The target was a YpoC-like domain-containing protein from Pontibacillus yanchengensis.

Target sequence: MYSIDSIDTWKKERDYIASLYKSRQNQKASSCMEKHIIGFIQSLYQLNEREYRDDASIHKDIEGFQYKPMNTVDRLTFIDHSKQHYHAYIQLDELYESLEKQFAKAKVLKKKDQS

Starting binder sequence: MELTEEEKEERREEIVHFISGNMSKSREELKAALRALGYSDEEIDAAFEELAKLWKKFEKRIMAQ

Co-folded model of the target and the binder:
């Protein structure tokens, strides 16, 4: 299941993932984290009304996006590289919060353009 | 000034650590702050090149799925 609701999917699963880290099931937590990192990227494309193209670099696409958290590529890089550790969970939660604010910002700006 | 490979790696790790703690800043703000701390442009570029390599490994992995 994927959707524009990747933020909601994260919110539903994040407590379970935190419990995996707390019980030292770090490999299982890391696998769950990878799913939500991919979901974040999918949601970011939806926010910017862009579709992923096989001939394009995700890095270059994100650089051109109007609505994105600060330092998105670098933050995702650090999160993926360190997802065996609980700190990556904290960073991903912050990044999803920032993404949610970007959706709210985009909604307001698109209403102004329609008026 | 010539640094050993160990000293170069140590300084690069310092830069990466600084970046990880300042992710709310833009890349240009990060570079300006690092220059103010005394790091050369070459050192700063090497740290960001390392990040770019990590991203490419990640991107290849998710695109292969």
């Amino acid at each position: 299941m994927y959707s524009i609701d990747s933020i909601d999917t994260w919110k539903k699963e994040r407590d379970y993932i935190a419990s995996l880290y707390k019980s030292r099931q770090n490999q299982k937590a890391s696998s769950c984290m990878e799913k939500h990192i991919i979901g974040f990227i999918q949601s970011l494309y939806q926010l910017n009304e862009r579709e992923y193209r096989d001939d394009a670099s995700i890095h270059k696409d994100i650089e051109g996006f109007q609505y994105k958290p600060m330092n998105t590529v670098d933050r995702l890089t650090f999160i993926d590289h360190s997802k065996q550790h609980y700190h990556a969970y904290i960073q991903l939660d912050e990044l999803y919060e920032s993404l949610e604010k970007q959706f709210a910002k985009a909604k307001v700006l698109k209403k102004k353009d329609q008026s | 000034m010539e640094l050993t490979e160990e000293e170069k790696e140590e300084r690069r790790e310092e830069i990466v650590h600084f970046i990880s703690g300042n992710m709310s800043k833009s890349r240009e703000e990060l570079k300006a702050a690092l220059r103010a701390l005394g790091y050369s442009d070459e050192e700063i570029d090497a740290a960001f090149e390392e990040l770019a390599k990590l991203w490419k490994k990640f991107e290849k992995r998710i695109m292969a799925q």

All structures and binding outcomes described here were predicted by computation, and none was measured.

## Step 1: Positions 25 and 48

The variant with Lys25→Trp and Phe48→Arg was predicted to bind less tightly than the starting design, which remained the reference (the best design so far). Binder Lys25, in a loop, had made a backbone hydrogen bond to target Asn71, while Phe48, in the binder's third helix, had grazed target Asp74. The variant could not be placed reliably on the target, so the cause was unclear.

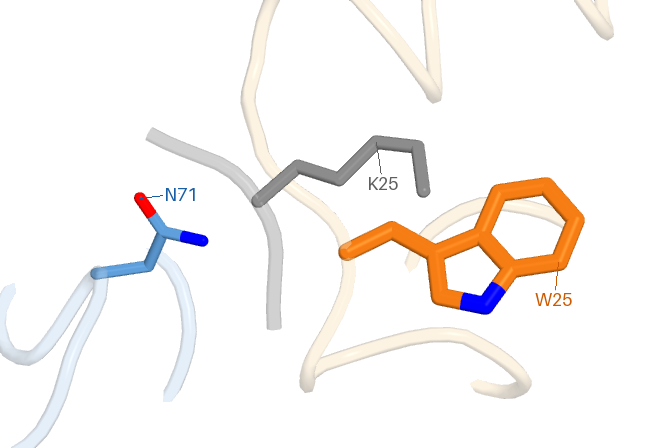
Lys25→Trp beside target Asn71, with the old side chain gray, the new one orange and target residues blue. Throughout, dashed lines are the polar contacts of just the one model drawn; the text follows the consensus of the predictions, so the two can differ.

## Step 2: Positions 23 and 55

With Met23→Val and Trp55→Val, the modelled complex seemed about as tightly bound as the reference, which was kept. In the binder's loop, Val23 preserved the backbone hydrogen bond to target Asn71 and packed against Asn71 and Arg75, but lost Phe78. In the third helix, Val55 still touched target His59, Val73 and Thr77 but no longer reached Ile58 or Leu76. Binder Phe58 now met target Leu76, and binder Glu59 gained hydrogen bonds, perhaps compensating for the smaller side chains.

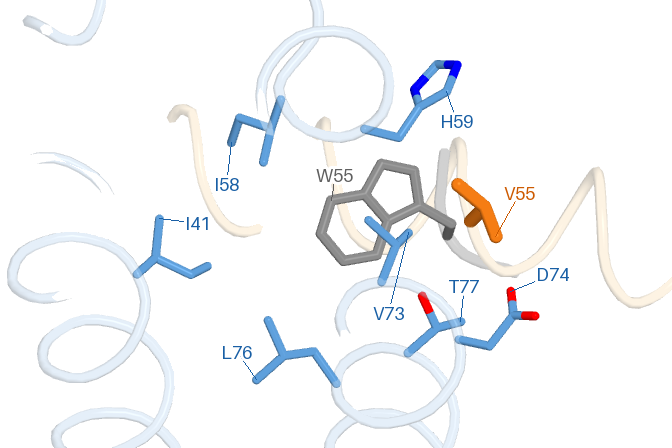
Trp55→Val among target Ile58, His59, Val73, Leu76 and Thr77.

## Step 3: Positions 26, 58 and 59

Together, Ser26→Leu, Phe58→Trp and Glu59→Asp were expected to weaken binding and were discarded. Binder Ser26 had only brushed target Met70 and Asn71. In the third helix, Phe58 had packed against target Ile37, Ile41 and Asp80, and Glu59 had hydrogen-bonded to the backbone of target Ile58. No dependable complex emerged, though tryptophan may have been too bulky or aspartate too short.

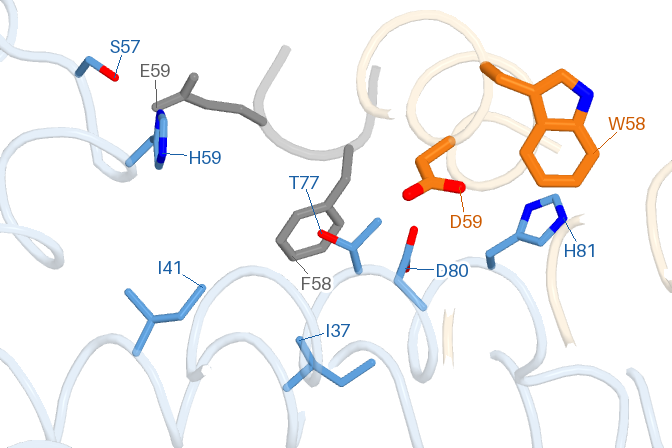
Phe58→Trp and Glu59→Asp laid onto the earlier design's pose, near target Ile37, Ile41, His59 and Asp80.

## Step 4: Positions 20 and 58

Once Ser20→Trp and Phe58→His were in the sequence, predicted affinity was lower, and the reference stood. Ser20, in the binder's first helix, had rested against target Phe78. Tryptophan added considerable bulk there, while histidine brought a polar ring to a position facing target Ile37 and Ile41. Either could have been unfavorable, but the variant's placement was too uncertain to tell.

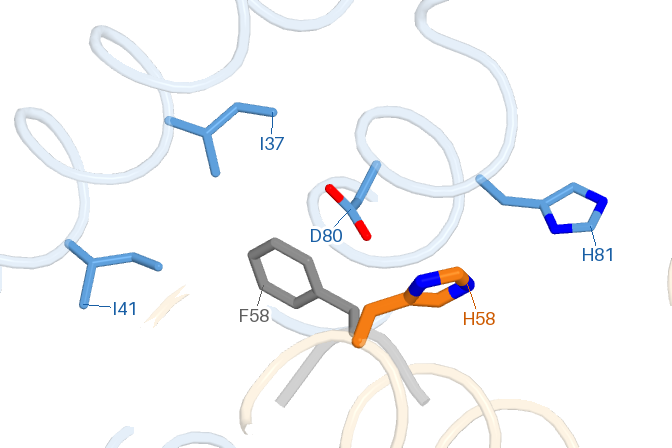
Phe58→His near target Ile37, Ile41, Asp80 and His81.

## Step 5: Positions 19 and 59

With Ile19→Trp and Glu59→Asp installed, the design was computed to be an inferior binder and was dropped. Ile19, in the binder's first helix, had packed on target Phe78, and the variant yielded no trustworthy contacts for comparison. Aspartate at binder position 59 had now accompanied two setbacks, although never as the only edit.

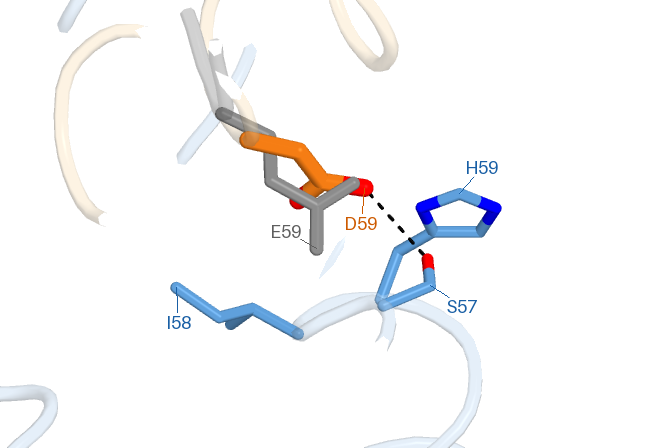
Glu59→Asp beside target Ser57, Ile58 and His59.

## Step 6: Positions 23, 54 and 58

Taken together, Met23→Gln, Leu54→Met and Phe58→Met gave a variant predicted to bind more tightly, and it became the reference. Binder Gln23 kept the backbone hydrogen bond to target Asn71 and the packing on Arg75 and Phe78. Binder Met54 retained target His81 and added Thr77, which binder Trp55 gave up. Binder Met58 kept target Asp80 but lost Ile37 and Ile41.

Flexible methionines may have fitted the third helix more comfortably against the target, but the contacts did not clearly explain the gain or single out an edit.

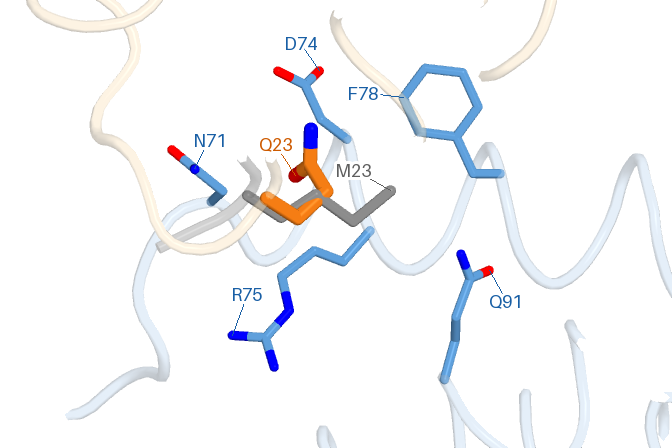
Met23→Gln near target Asn71, Arg75 and Phe78.

## Step 7: Positions 23, 58 and 62

With Gln23→Glu, Met58→Gln and Ile62→Thr, the complex seemed far more loosely bound in the prediction, and the edits were rejected. No reliable arrangement was found. Glutamate introduced a negative charge into the binder's loop near target Asp74, while the other edits made the third helix more polar where it had packed on target Asp80 and Ile38. Repulsion and lost hydrophobic packing were both plausible causes.

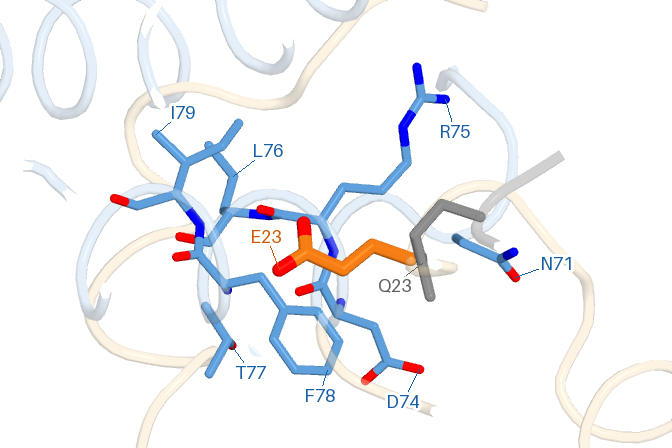
Gln23→Glu laid onto the earlier design's pose, near target Asn71, Asp74, Arg75 and Phe78.

## Step 8: Positions 27 and 55

Arg27→Ser with Trp55→Phe was expected to weaken binding, so the reference was retained. Arg27, in the binder's second helix, had formed a salt bridge with target Asp74, and binder Trp55 had covered target Ile58, His59, Val73 and Leu76. The variant's position was uncertain. Since valine had been tolerated at position 55 in step 2, albeit in another background, removing the positive charge was the likelier cause.

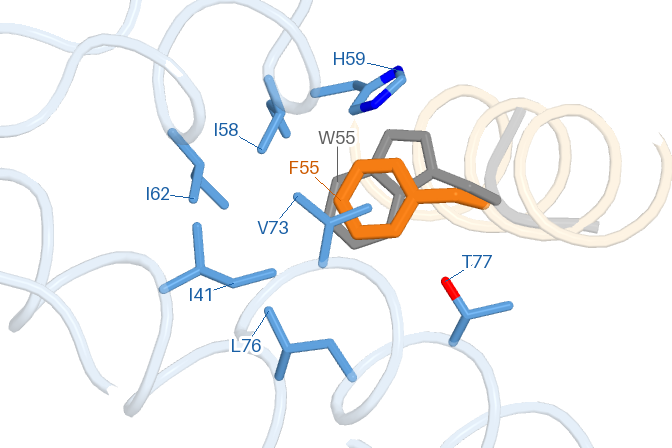
Trp55→Phe among target Ile58, His59, Val73 and Leu76.

## Step 9: Positions 25 and 27

Once Lys25→Leu and Arg27→Leu were in the sequence, computed affinity was much lower, and neither was kept. The edits removed positive charge from the part of the binder that had engaged target Asn71 and Asp74. The complex could not be modelled with confidence, but leucine cannot form a salt bridge, so the result again suggested that binder Arg27 mattered.

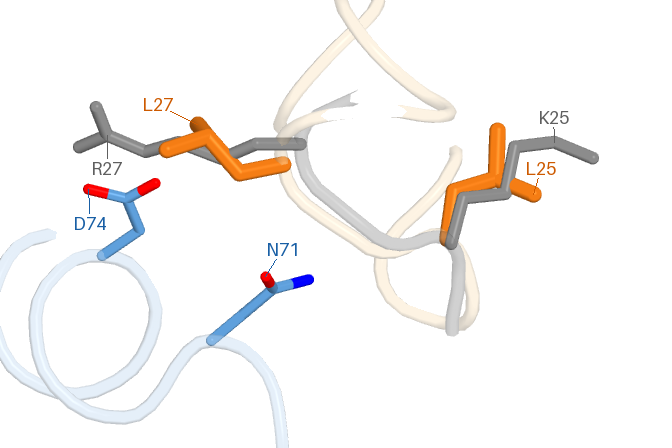
Lys25→Leu and Arg27→Leu laid onto the earlier design's pose, beside target Asn71 and Asp74.

## Step 10: Positions 21 and 59

With Gly21→Gln and Glu59→Leu installed, the design was predicted to be a far superior binder and became the reference. Binder Leu59 gave up glutamate's hydrogen bond to the backbone of target Ile58 but still packed against that residue. Binder Ile62 gained contact with target Glu34, and binder Met63 with target Asp55.

Leucine probably suited the hydrophobic Ile58 better than a charged side chain did. Binder position 21 made no steady contact before or after, yet replacing flexible glycine could have stabilized the first helix, so the credit could not be divided.

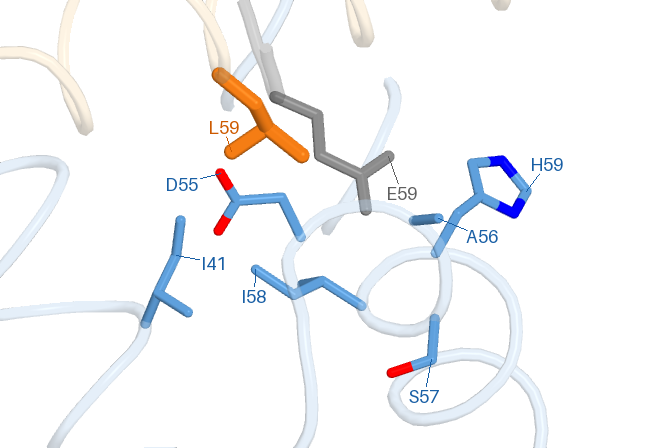
Glu59→Leu near target Ile41, Asp55, Ile58 and His59.

## Step 11: Position 20

Taken alone, Ser20→Tyr was predicted to make the binder hold the target less tightly, and serine was kept. Tyrosine still packed on target Phe78 and added a hydrogen bond to target His87, while binder Gln65 gained one to target Glu34. These contacts did not explain the decline, a reminder that additional hydrogen bonds need not improve a design.

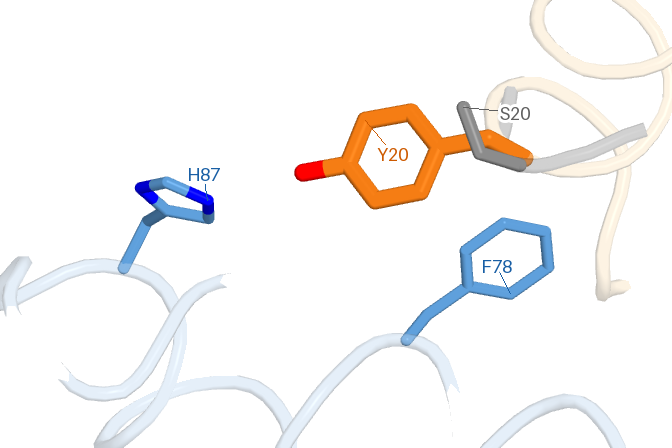
Ser20→Tyr beside target Phe78 and His87.

## Step 12: Positions 20, 58 and 63

With Ser20→Asn, Met58→Val and Met63→Arg, the modelled complex seemed much more loosely bound, and the reference was unchanged. The original side chains had packed on target Phe78, Asp80 and Asp55, respectively. Arginine might have paired with Asp55, but no credible placement emerged to show this. Valine, which branches close to the backbone, may also have suited the third helix less well than methionine.

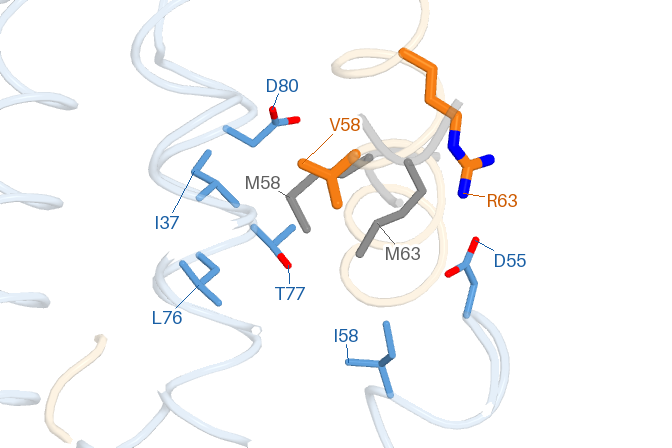
Met58→Val and Met63→Arg laid onto the earlier design's pose, near target Ile37, Asp55, Ile58 and Asp80.

## Step 13: Positions 23 and 51

Gln23→Asn with Leu51→Ile was expected to weaken binding greatly and was set aside. The binder shifted on the target. Its Asn23 hydrogen-bonded to target Asn71 and touched Asp74 instead of Arg75 and Phe78, while Ile51, in the third helix, met target Thr77 instead of Phe78. Binder Val16 and Ile19 also left Phe78, and binder Lys25 lost its bond to target Asn71. New contacts, including binder His17 on target Phe78, apparently could not replace the original cluster around that ring.

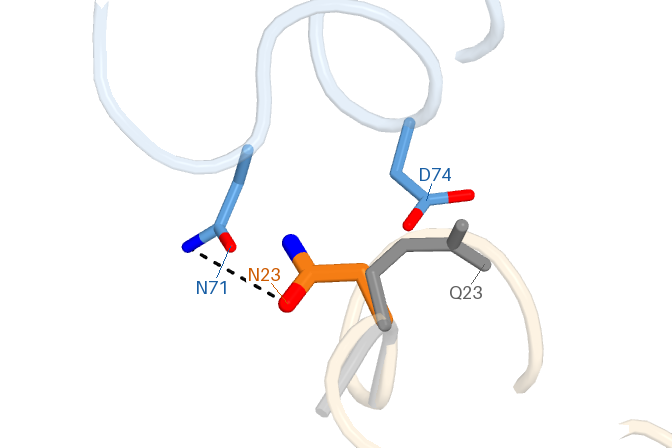
Gln23→Asn near target Asn71 and Asp74, with the old binder laid onto the new pose.

## Step 14: Positions 20, 27 and 59

Once Ser20→Asp, Arg27→His and Leu59→Val were in the sequence, predicted affinity was far lower, and the reference stayed. Binder Asp20 still touched target Phe78, but placed a charge against a nonpolar ring. Binder His27 offered target Asp74 a hydrogen bond and packing in place of the salt bridge. Binder Val59 contacted target Asp55 rather than Ile58, and binder Met63 lost Asp55. Any of these changes could have contributed.

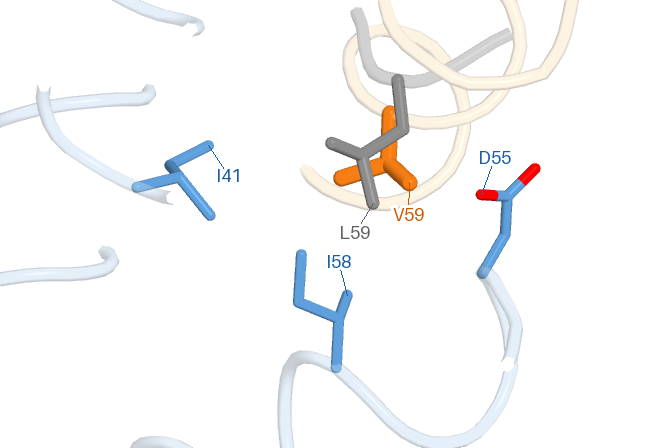
Leu59→Val near target Ile41, Asp55 and Ile58.

## Step 15: Position 52

With Ala52→Glu installed, the design was computed to be a superior binder and became the reference. Alanine, in the binder's third helix, had made no lasting contact, whereas glutamate reached target His59 and formed a hydrogen bond. A carboxylate is a good partner for histidine, and this bond probably outweighed the loss of packing between binder Trp55 and target Ile62.

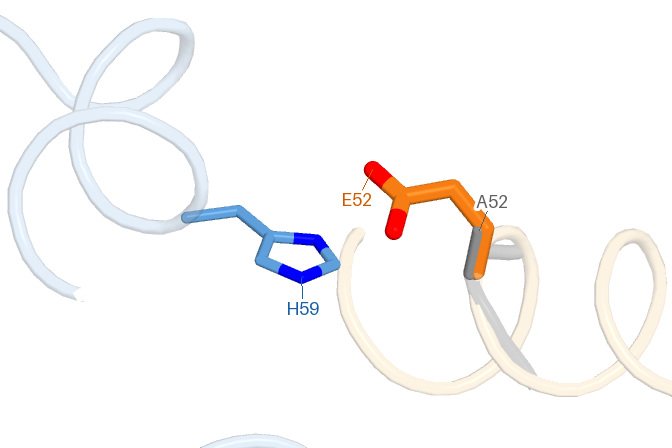
Ala52→Glu beside target His59.

## Step 16: Positions 30 and 62

The variant with Leu30→Gln and Ile62→Leu was predicted to bind more tightly and was adopted as the reference. Gln30, in the binder's second helix, lightly touched target Asn71, where leucine had made no steady contact. Binder Leu62 kept target Glu34 and Ile38 and added Ile37. Its differently branched side chain may have fitted this largely hydrophobic patch better, although neither edit was tried alone.

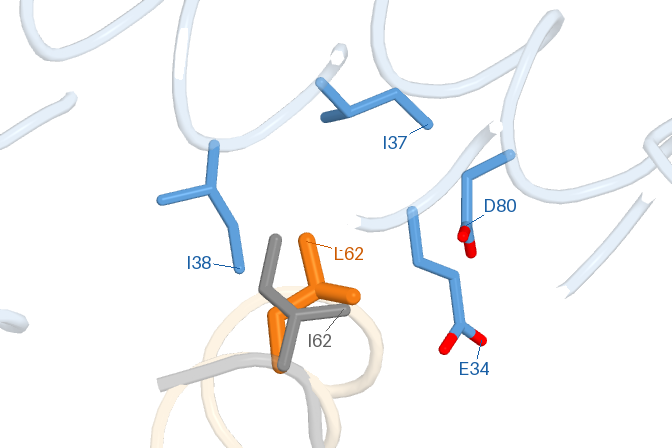
Ile62→Leu near target Glu34, Ile37 and Ile38.

## Step 17: Positions 61 and 62

With Arg61→Pro and Leu62→Met, the predicted complex seemed far more loosely bound, and both edits were discarded. Binder Arg61 had formed salt bridges with target Glu34 and Asp80, despite lying near the positive Lys83, and binder Leu62 had packed on target Glu34, Ile37 and Ile38. No reliable structure resulted. Proline was the likelier cause, since it removes the charge and disrupts helical backbone hydrogen bonding.

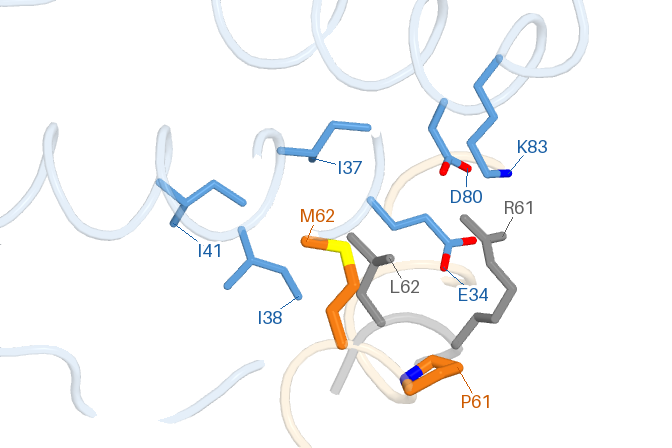
Arg61→Pro and Leu62→Met laid onto the earlier design's pose, near target Glu34, Ile37, Ile38, Asp80 and Lys83.

## The resulting design

The best design came from step 16 and carried Gly21→Gln, Met23→Gln, Leu30→Gln, Ala52→Glu, Leu54→Met, Phe58→Met, Glu59→Leu and Ile62→Leu. It was predicted to bind far better than the starting design, with a confidently modelled interface.

Final binder sequence: MELTEEEKEERREEIVHFISQNQSKSREEQKAALRALGYSDEEIDAAFEELEKMWKKMLKRLMAQ

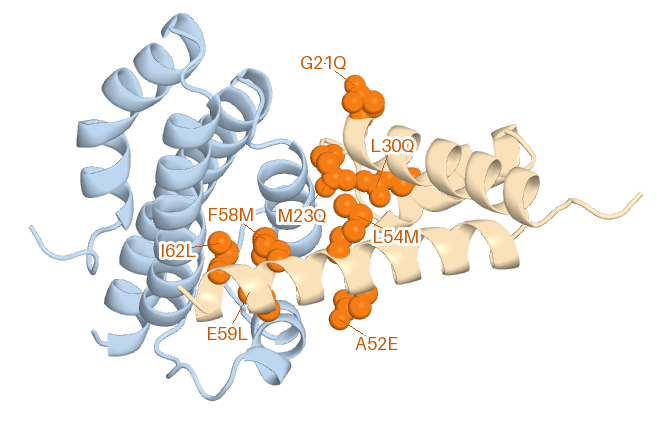
The whole final complex, with the target pale blue, the binder pale orange and side chains that differ from the start as orange spheres.

## What the predictions favored

The predictions favored enclosing target Phe78 with binder Val16, Ile19, Ser20, Gln23 and Leu51, while the loop backbone at positions 23 and 25 hydrogen-bonded to target Asn71. Along the binder's third helix they favored hydrophobic side chains: Met54 against target Thr77 and His81, Met58 against Asp80, Leu59 against Ile58, Leu62 against Ile37 and Ile38, and Met63 against Asp55. Binder Trp55 covered target Ile58, His59, Val73 and Leu76, though valine was tolerated there in one variant.

Around this packing, the favored designs used long, charged side chains: binder Arg27 for target Asp74, binder Arg61 for target Glu34 and Asp80, and binder Glu52 for target His59.

The predictions argued against tyrosine at binder position 20. Less certainly, because these edits came in combinations, they disfavored other replacements of Ser20, losing either arginine, glutamate or asparagine at 23, aspartate or valine at 59, polar side chains at 58 or 62, and proline in the third helix.